The target was a bacterial AAA family ATPase: MVVFFGMIASGKSTLGEAWAEQHRAPYYNTDRVRKELAGLRPTDRRAEAAEQGIYAAGFTEKTYCTLLERAAADFSRGEEMVVLDGSYGRREDREAVRRMAALAGARCVFVLCTCREQEVRRRLALRARDPRSVFDGRWEIYLRQREGFELPDAAESADSLCLDTEQEVGVLLVGLGTEVGL

The starting nanobody, numbered sequentially along its chain, was: QVQLVESGGGSVQAGGSLRLSCAASGSISSFKILAWFRQAPGKGREGVAVIGGIPLYYDAVKGRFTISQDNAKNTLYLQMNSLKPEDTAMYYCAADAKSGIVRLGFDDDDYDYWGQGTQVTVSS

The two are predicted to dock like this:
Amino acid sequence: MVVFFGMIASGKSTLGEAWAEQHRAPYYNTDRVRKELAGLRPTDRRAEAAEQGIYAAGFTEKTYCTLLERAAADFSRGEEMVVLDGSYGRREDREAVRRMAALAGARCVFVLCTCREQEVRRRLALRARDPRSVFDGRWEIYLRQREGFELPDAAESADSLCLDTEQEVGVLLVGLGTEVGL
Amino acid sequence: QVQLVESGGGSVQAGGSLRLSCAASGSISSFKILAWFRQAPGKGREGVAVIGGIPLYYDAVKGRFTISQDNAKNTLYLQMNSLKPEDTAMYYCAADAKSGIVRLGFDDDDYDYWGQGTQVTVSS
Repeated sequence: MVVFFGMIASGKSTLGEAWAEQHRAPYYNTDRVRKELAGLRPTDRRAEAAEQGIYAAGFTEKTYCTLLERAAADFSRGEEMVVLDGSYGRREDREAVRRMAALAGARCVFVLCTCREQEVRRRLALRARDPRSVFDGRWEIYLRQREGFELPDAAESADSLCLDTEQEVGVLLVGLGTEVGL
Repeated sequence: QVQLVESGGGSVQAGGSLRLSCAASGSISSFKILAWFRQAPGKGREGVAVIGGIPLYYDAVKGRFTISQDNAKNTLYLQMNSLKPEDTAMYYCAADAKSGIVRLGFDDDDYDYWGQGTQVTVSS
């Protein structure tokens, strides 16, 4: 199990999708799963989705549970790796992934994606102009995440990595492969 | 060889503030990740704050401490506000996981370069 996590516009989706494609692994993104559960299109804007409450805490729990159920099913079918992509800013949500992976006999690796705040702001501005983007993101969401983001503790350092997504994706994929042991 | 030298430690009463500085002998902008650690008497060394693109903090100091760097002055900072007696420790700066990928940056085994530390003492 490889989990790409971090704040909005941290580069987790770009890196997570590239990693999953390279390894031919199933990939699940929390933002897309929220929209699927609500019957929305991936391109529907966050304001439209907010009217249906899909970003509320209870719907967030359902979304994370759905990702875990899909990952568990994939491991039961013999998949060697599953990639998850979400904020995972709460330590409890990361622990839930660890428990599911342990039950499936799978190793967990958590990849904290970071970049400078001015780069987050730049990325959010570019995404707002791109109609092909499925990413719903605003600067005030970033600030709220930063306020509540629970940094992994010392017990998590054994299975968690931190990287700077302002570096070249290809360089990061090679470095991540080395750290994971691939 | 990179050398890191901390300064700005001292004694302060609870609720007070201190600003720690870490001067580097090499260019601080060449490091992929920078951190502050602390060690209280009789305890293991623990991470406090990490900066490798965006600052990250341990829960115990979140909202009170701010990590920053000034590349022009070649210095890493830790602004410590609302200090508590529990913050009493030797504070260390650390630099450079050469890959730019670390095991979160809160494990002291991830860092190649260390300062000698500066003492912070917070009295009740």

All structures and changes in binding were computational predictions, not laboratory measurements.

## Candidate 1: L104V

The swap L104V was predicted to preserve affinity. In the binder's CDR3, Leu104 had rested against target Leu112, Pro152, Glu156 and Ser160. The shorter valine reached only Pro152 and Ser160 but kept the main-chain hydrogen bond to Ser160, which apparently sufficed. The starting design remained the template, the best design so far.

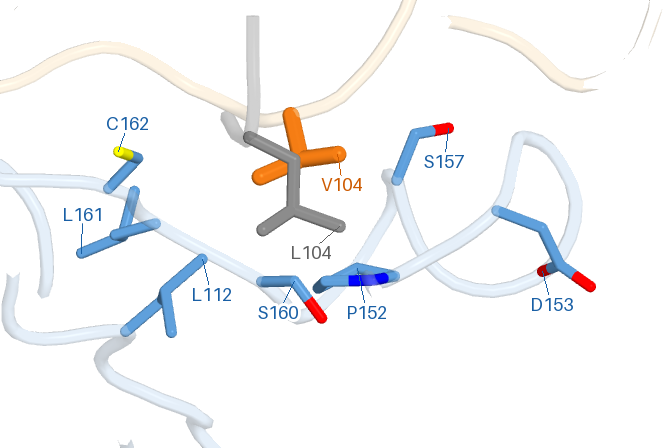
L104V, with the old side chain gray, the new one orange, and target residues including Leu112, Pro152 and Ser160 blue. In every panel, a dashed line is a polar contact in that particular model; a bond that most other predictions lack is treated as absent in the text.

## Candidate 2: V102L

When V102L was introduced, predicted binding weakened. Val102 of CDR3 had paired its backbone with that of target Cys162. Leucine could not be placed reliably, so the cause was uncertain, although a β-branched residue may suit this strand-like pairing better. Valine was retained.

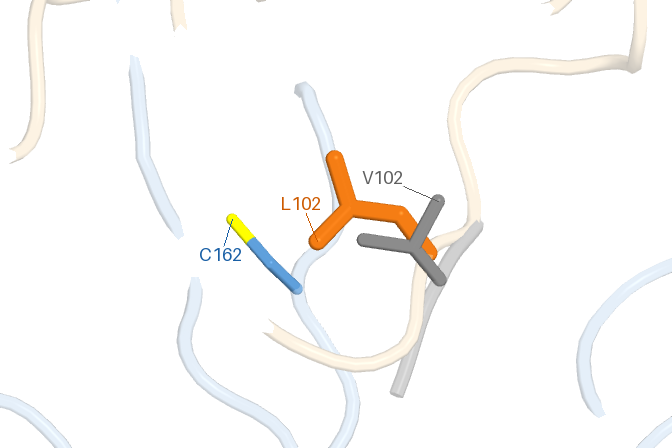
V102L beside target Cys162.

## Candidate 3: K32Y

Where K32Y was made, modelled affinity climbed sharply. Lys32 of CDR1 had only grazed target Gln167, whereas tyrosine lay against Asp164 and Gln167 and hydrogen-bonded to the latter. Its rigid ring and hydroxyl probably suited this polar patch better than a flexible lysine. Elsewhere, binder Arg103 met target Leu161, and binder Asp110 approached the like-charged target Glu179. This candidate became the template.

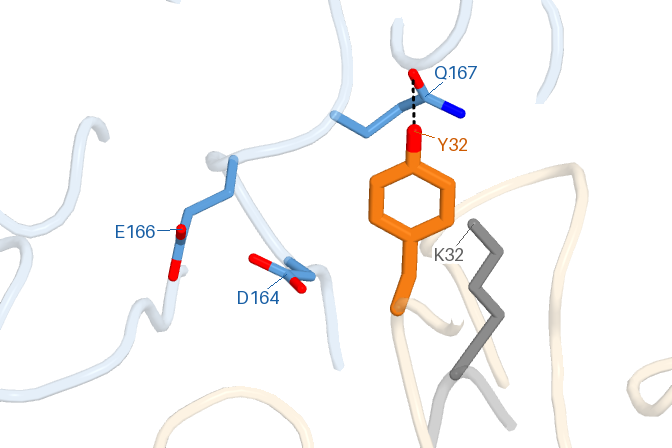
K32Y with target Asp164, Glu166 and Gln167.

## Candidate 4: L56M

L56M was computed to lower affinity. Leu56 of CDR2 had sat against target Leu112 and Leu151; methionine kept Leu151 but exchanged Leu112 for Cys162. Branched leucine may have fitted this nonpolar surface more closely, and it stayed in the template.

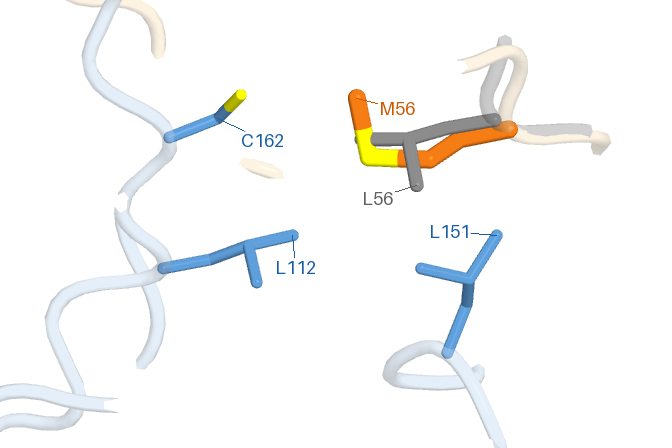
L56M with target Leu112, Leu151 and Cys162.

## Candidate 5: G52V

Introducing G52V improved predicted binding. Gly52 of CDR2 had made a backbone hydrogen bond to target Thr114, while valine instead pressed against Thr114 and Cys162, plausibly filling vacant space. Binder Tyr32 left target Gln167 to touch Cys162 and hydrogen-bond with Thr114 and the Leu163 backbone, and binder Leu56 lost target Leu112. The gain may therefore have reflected local rearrangement as well. The swap was carried forward.

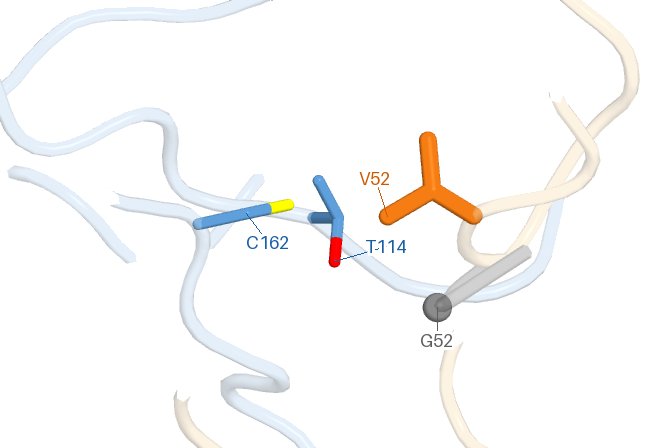
G52V with target Thr114 and Cys162.

## Candidate 6: G105H

With G105H, expected affinity fell steeply. Gly105 of CDR3 had scarcely reached target Ser157. Histidine settled against that serine, but binder Tyr58 lost its hydrogen bond to the backbone of target Pro152. The added bulk may have disturbed the fit along this stretch of the target, and glycine was kept.

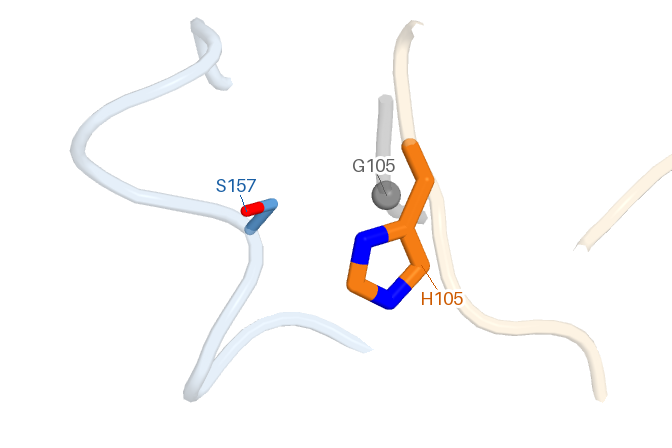
G105H beside target Ser157.

## Candidate 7: L56M

L56M, now made in the template carrying Val52, was predicted to lower affinity greatly. Leucine and methionine both contacted target Phe149 and Leu151, so the contacts did not explain the loss. Methionine's greater flexibility may have contributed. The template was unchanged.

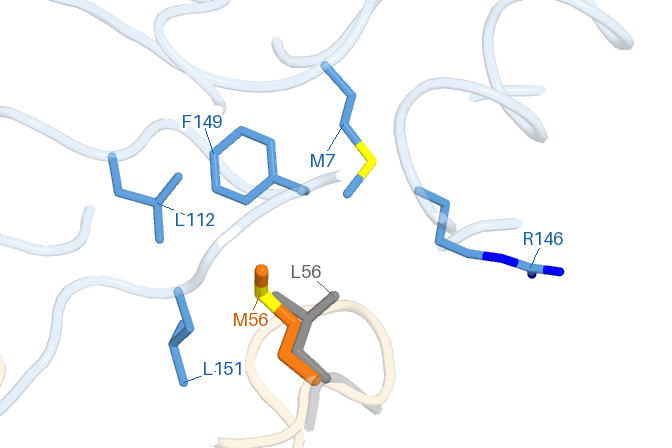
L56M amid target residues including Leu112, Phe149 and Leu151.

## Candidate 8: L104N

When L104N was introduced, modelled binding weakened. In this template Leu104 touched target Leu112, Pro152 and Ser160 through Cys162. Asparagine kept the main-chain bond to Ser160 but turned to Ser157 and hydrogen-bonded to the Asp153 backbone. The binder shifted, and its Tyr32 lost hydrogen bonds to target Thr114 and Leu163. The new polar contacts seemingly could not replace nonpolar packing, and the swap was dropped.

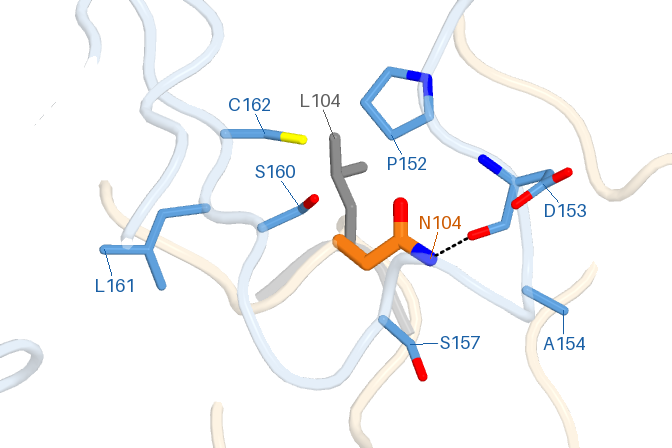
L104N with target residues including Pro152, Asp153, Ser157 and Ser160.

## Candidate 9: Y58W

Where Y58W was made, predicted affinity rose. At this CDR2 position, both tyrosine and tryptophan leaned on target Leu151 and hydrogen-bonded to the Pro152 backbone. The unchanged contacts left the gain unexplained, though the larger indole may have covered the leucine more fully. This candidate became the template.

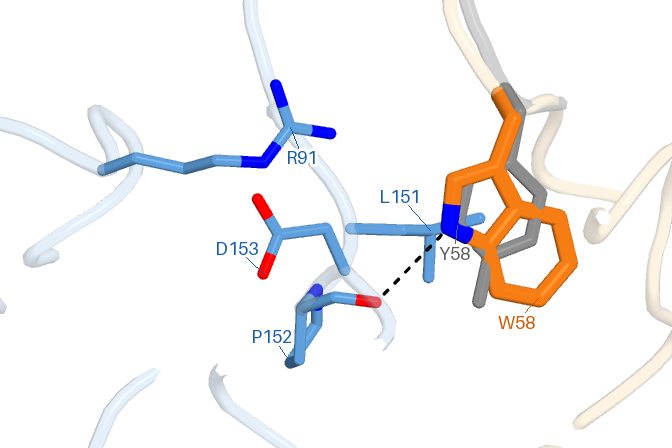
Y58W with target Arg91, Leu151, Pro152 and Asp153.

## Candidate 10: L104M

L104M was modelled as affinity-preserving. Methionine retained leucine's contacts with target Pro152, Ser160 and Cys162, including the main-chain bond to Ser160, and also reached Leu112. As with valine, a different nonpolar side chain appeared acceptable but offered no clear advantage, so Leu104 remained.

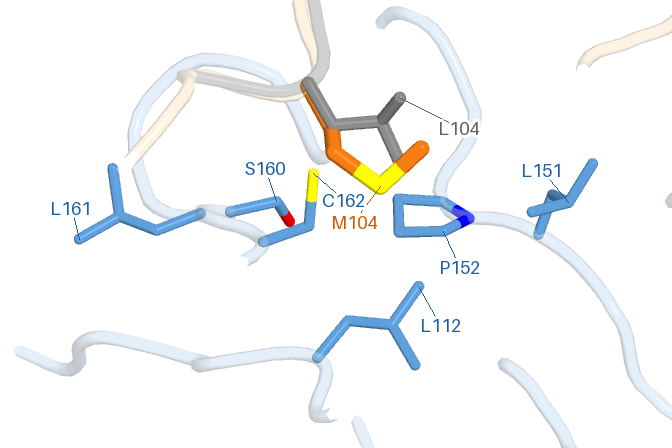
L104M with target residues including Leu112, Pro152, Ser160 and Cys162.

## Candidate 11: K98R

Introducing K98R left predicted binding essentially unchanged. Lys98 of CDR3 had only brushed target Asp164 and Gln167. Arginine kept the positive charge but found no stable partner, although binder Ile101 gained contact with target Leu161. The swap was not adopted.

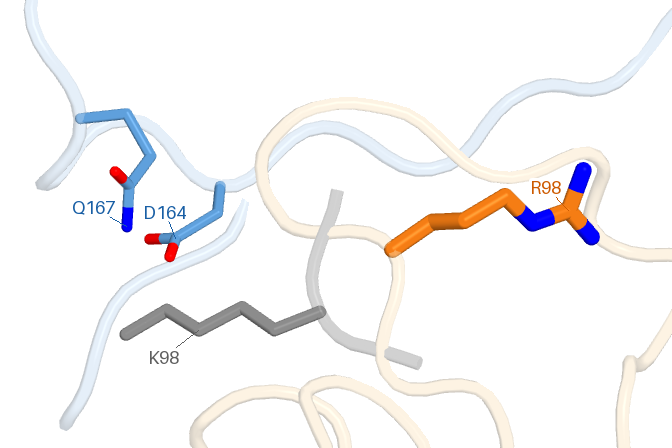
K98R with target Asp164 and Gln167.

## Candidate 12: K98T

With K98T, computed affinity held about level. The short, neutral threonine gave up lysine's marginal contacts with target Asp164 and Gln167 and formed no lasting ones, suggesting that charge here contributed little. The template kept Lys98.

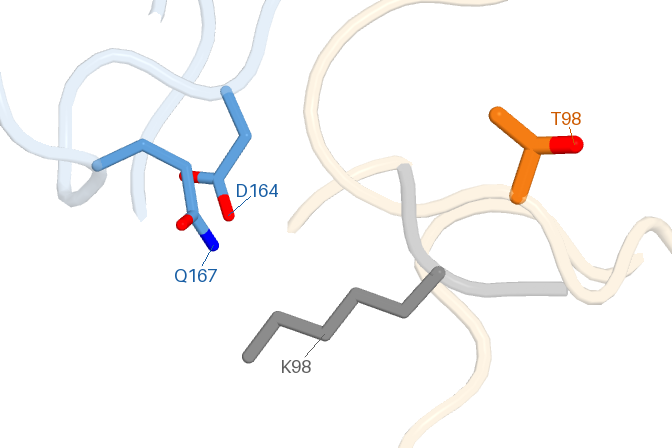
K98T with target Asp164 and Gln167.

## Candidate 13: Y32K

The reversion Y32K was predicted to lower affinity. Tyr32 had lain along target Cys162, Leu163 and Asp164, hydrogen-bonding to Thr114 and the backbones of Leu163 and Asp164. Lysine made no persistent contact, and among other adjustments binder Gly100 traded its backbone bond with target Asp164 for one with Gln167. Tyrosine thus appeared to anchor the binder against this strand, and it was retained.

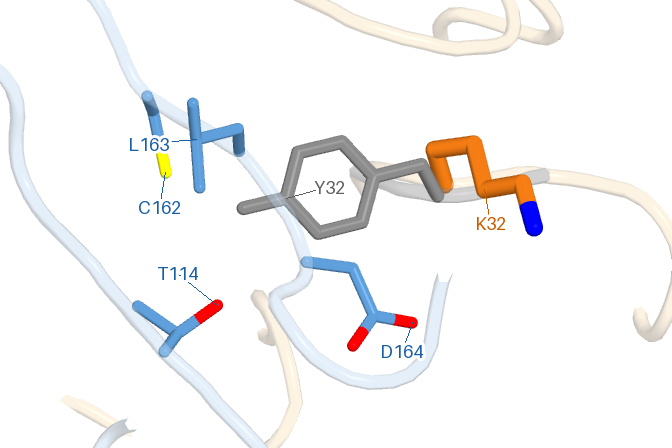
Y32K with target Thr114, Cys162, Leu163 and Asp164.

## Candidate 14: L104Q

When L104Q was introduced, expected binding weakened. Glutamine touched only target Leu161, losing leucine's contacts with Pro152, Ser160 and Cys162 and the main-chain bond to Ser160. Binder Gly100 also lost its backbone pairing with target Asp164. Like asparagine, this amide seemed poorly suited to a largely nonpolar site, and leucine stayed.

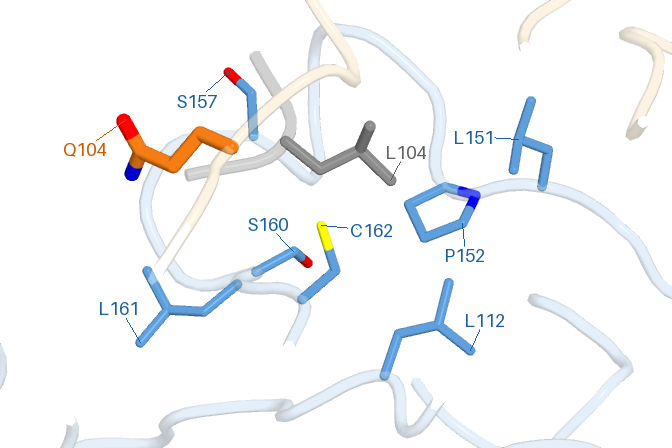
L104Q with target residues including Pro152, Ser160, Leu161 and Cys162.

## Candidate 15: R103Q

Where R103Q was made, modelled affinity was preserved. Arg103 of CDR3 had rested on target Leu161 and hydrogen-bonded to the Ala158 backbone. Glutamine kept Leu161 and bonded to the Ser157 backbone instead, while binder Leu104 lost target Cys162. A neutral hydrogen-bond donor apparently served about as well as a charged one. The template was unchanged.

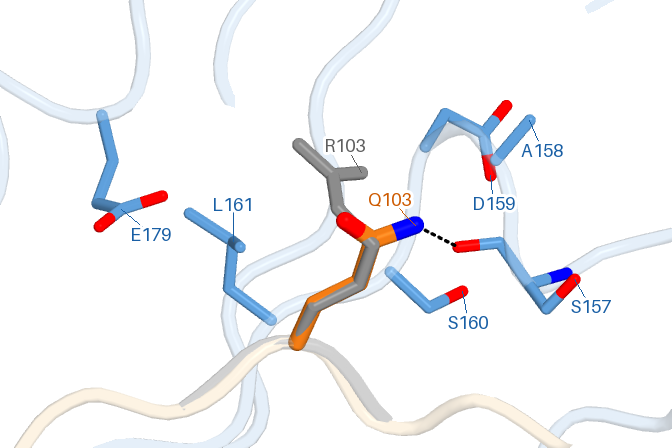
R103Q with target residues including Ser157, Ala158 and Leu161.

## The resulting design

The best design combined K32Y, G52V and Y58W and was predicted to bind far better than the starting nanobody, with a confidently modelled interface: QVQLVESGGGSVQAGGSLRLSCAASGSISSFYILAWFRQAPGKGREGVAVIVGIPLYWDAVKGRFTISQDNAKNTLYLQMNSLKPEDTAMYYCAADAKSGIVRLGFDDDDYDYWGQGTQVTVSS

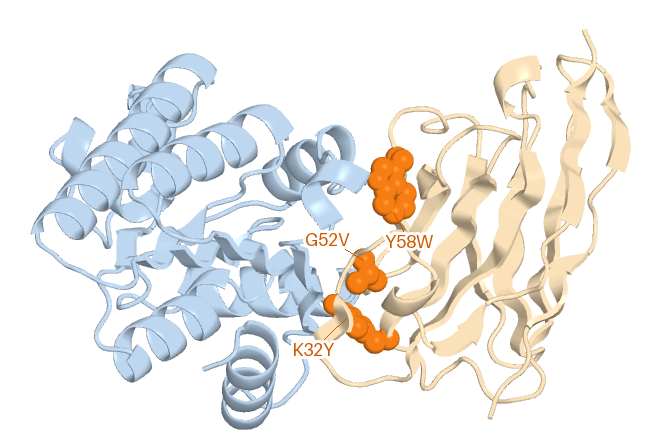
The final complex, with the target pale blue, the binder pale orange and the side chains that differ from the start as orange spheres.

The predictions favored a binder whose CDR3 backbone paired with the target's strand, joining binder Gly100, Val102 and Leu104 to target Asp164, Cys162 and Ser160, respectively. Beside this pairing they preferred tyrosine at binder position 32, offering a ring and hydrogen bonds, and a compact valine at 52. Around target Leu151 they favored leucine at 56 and tryptophan at 58, while position 104 accepted nonpolar leucine, valine or methionine. Binder Ile101 against the target helix bearing Leu176, and the salt bridge from binder Asp59 to target Arg91, also formed part of the interface but were never varied.

The swaps at binder positions 98 and 103 made little predicted difference. The models disfavored polar amides at 104, methionine at 56, leucine at 102, lysine at 32 and bulky histidine in place of Gly105.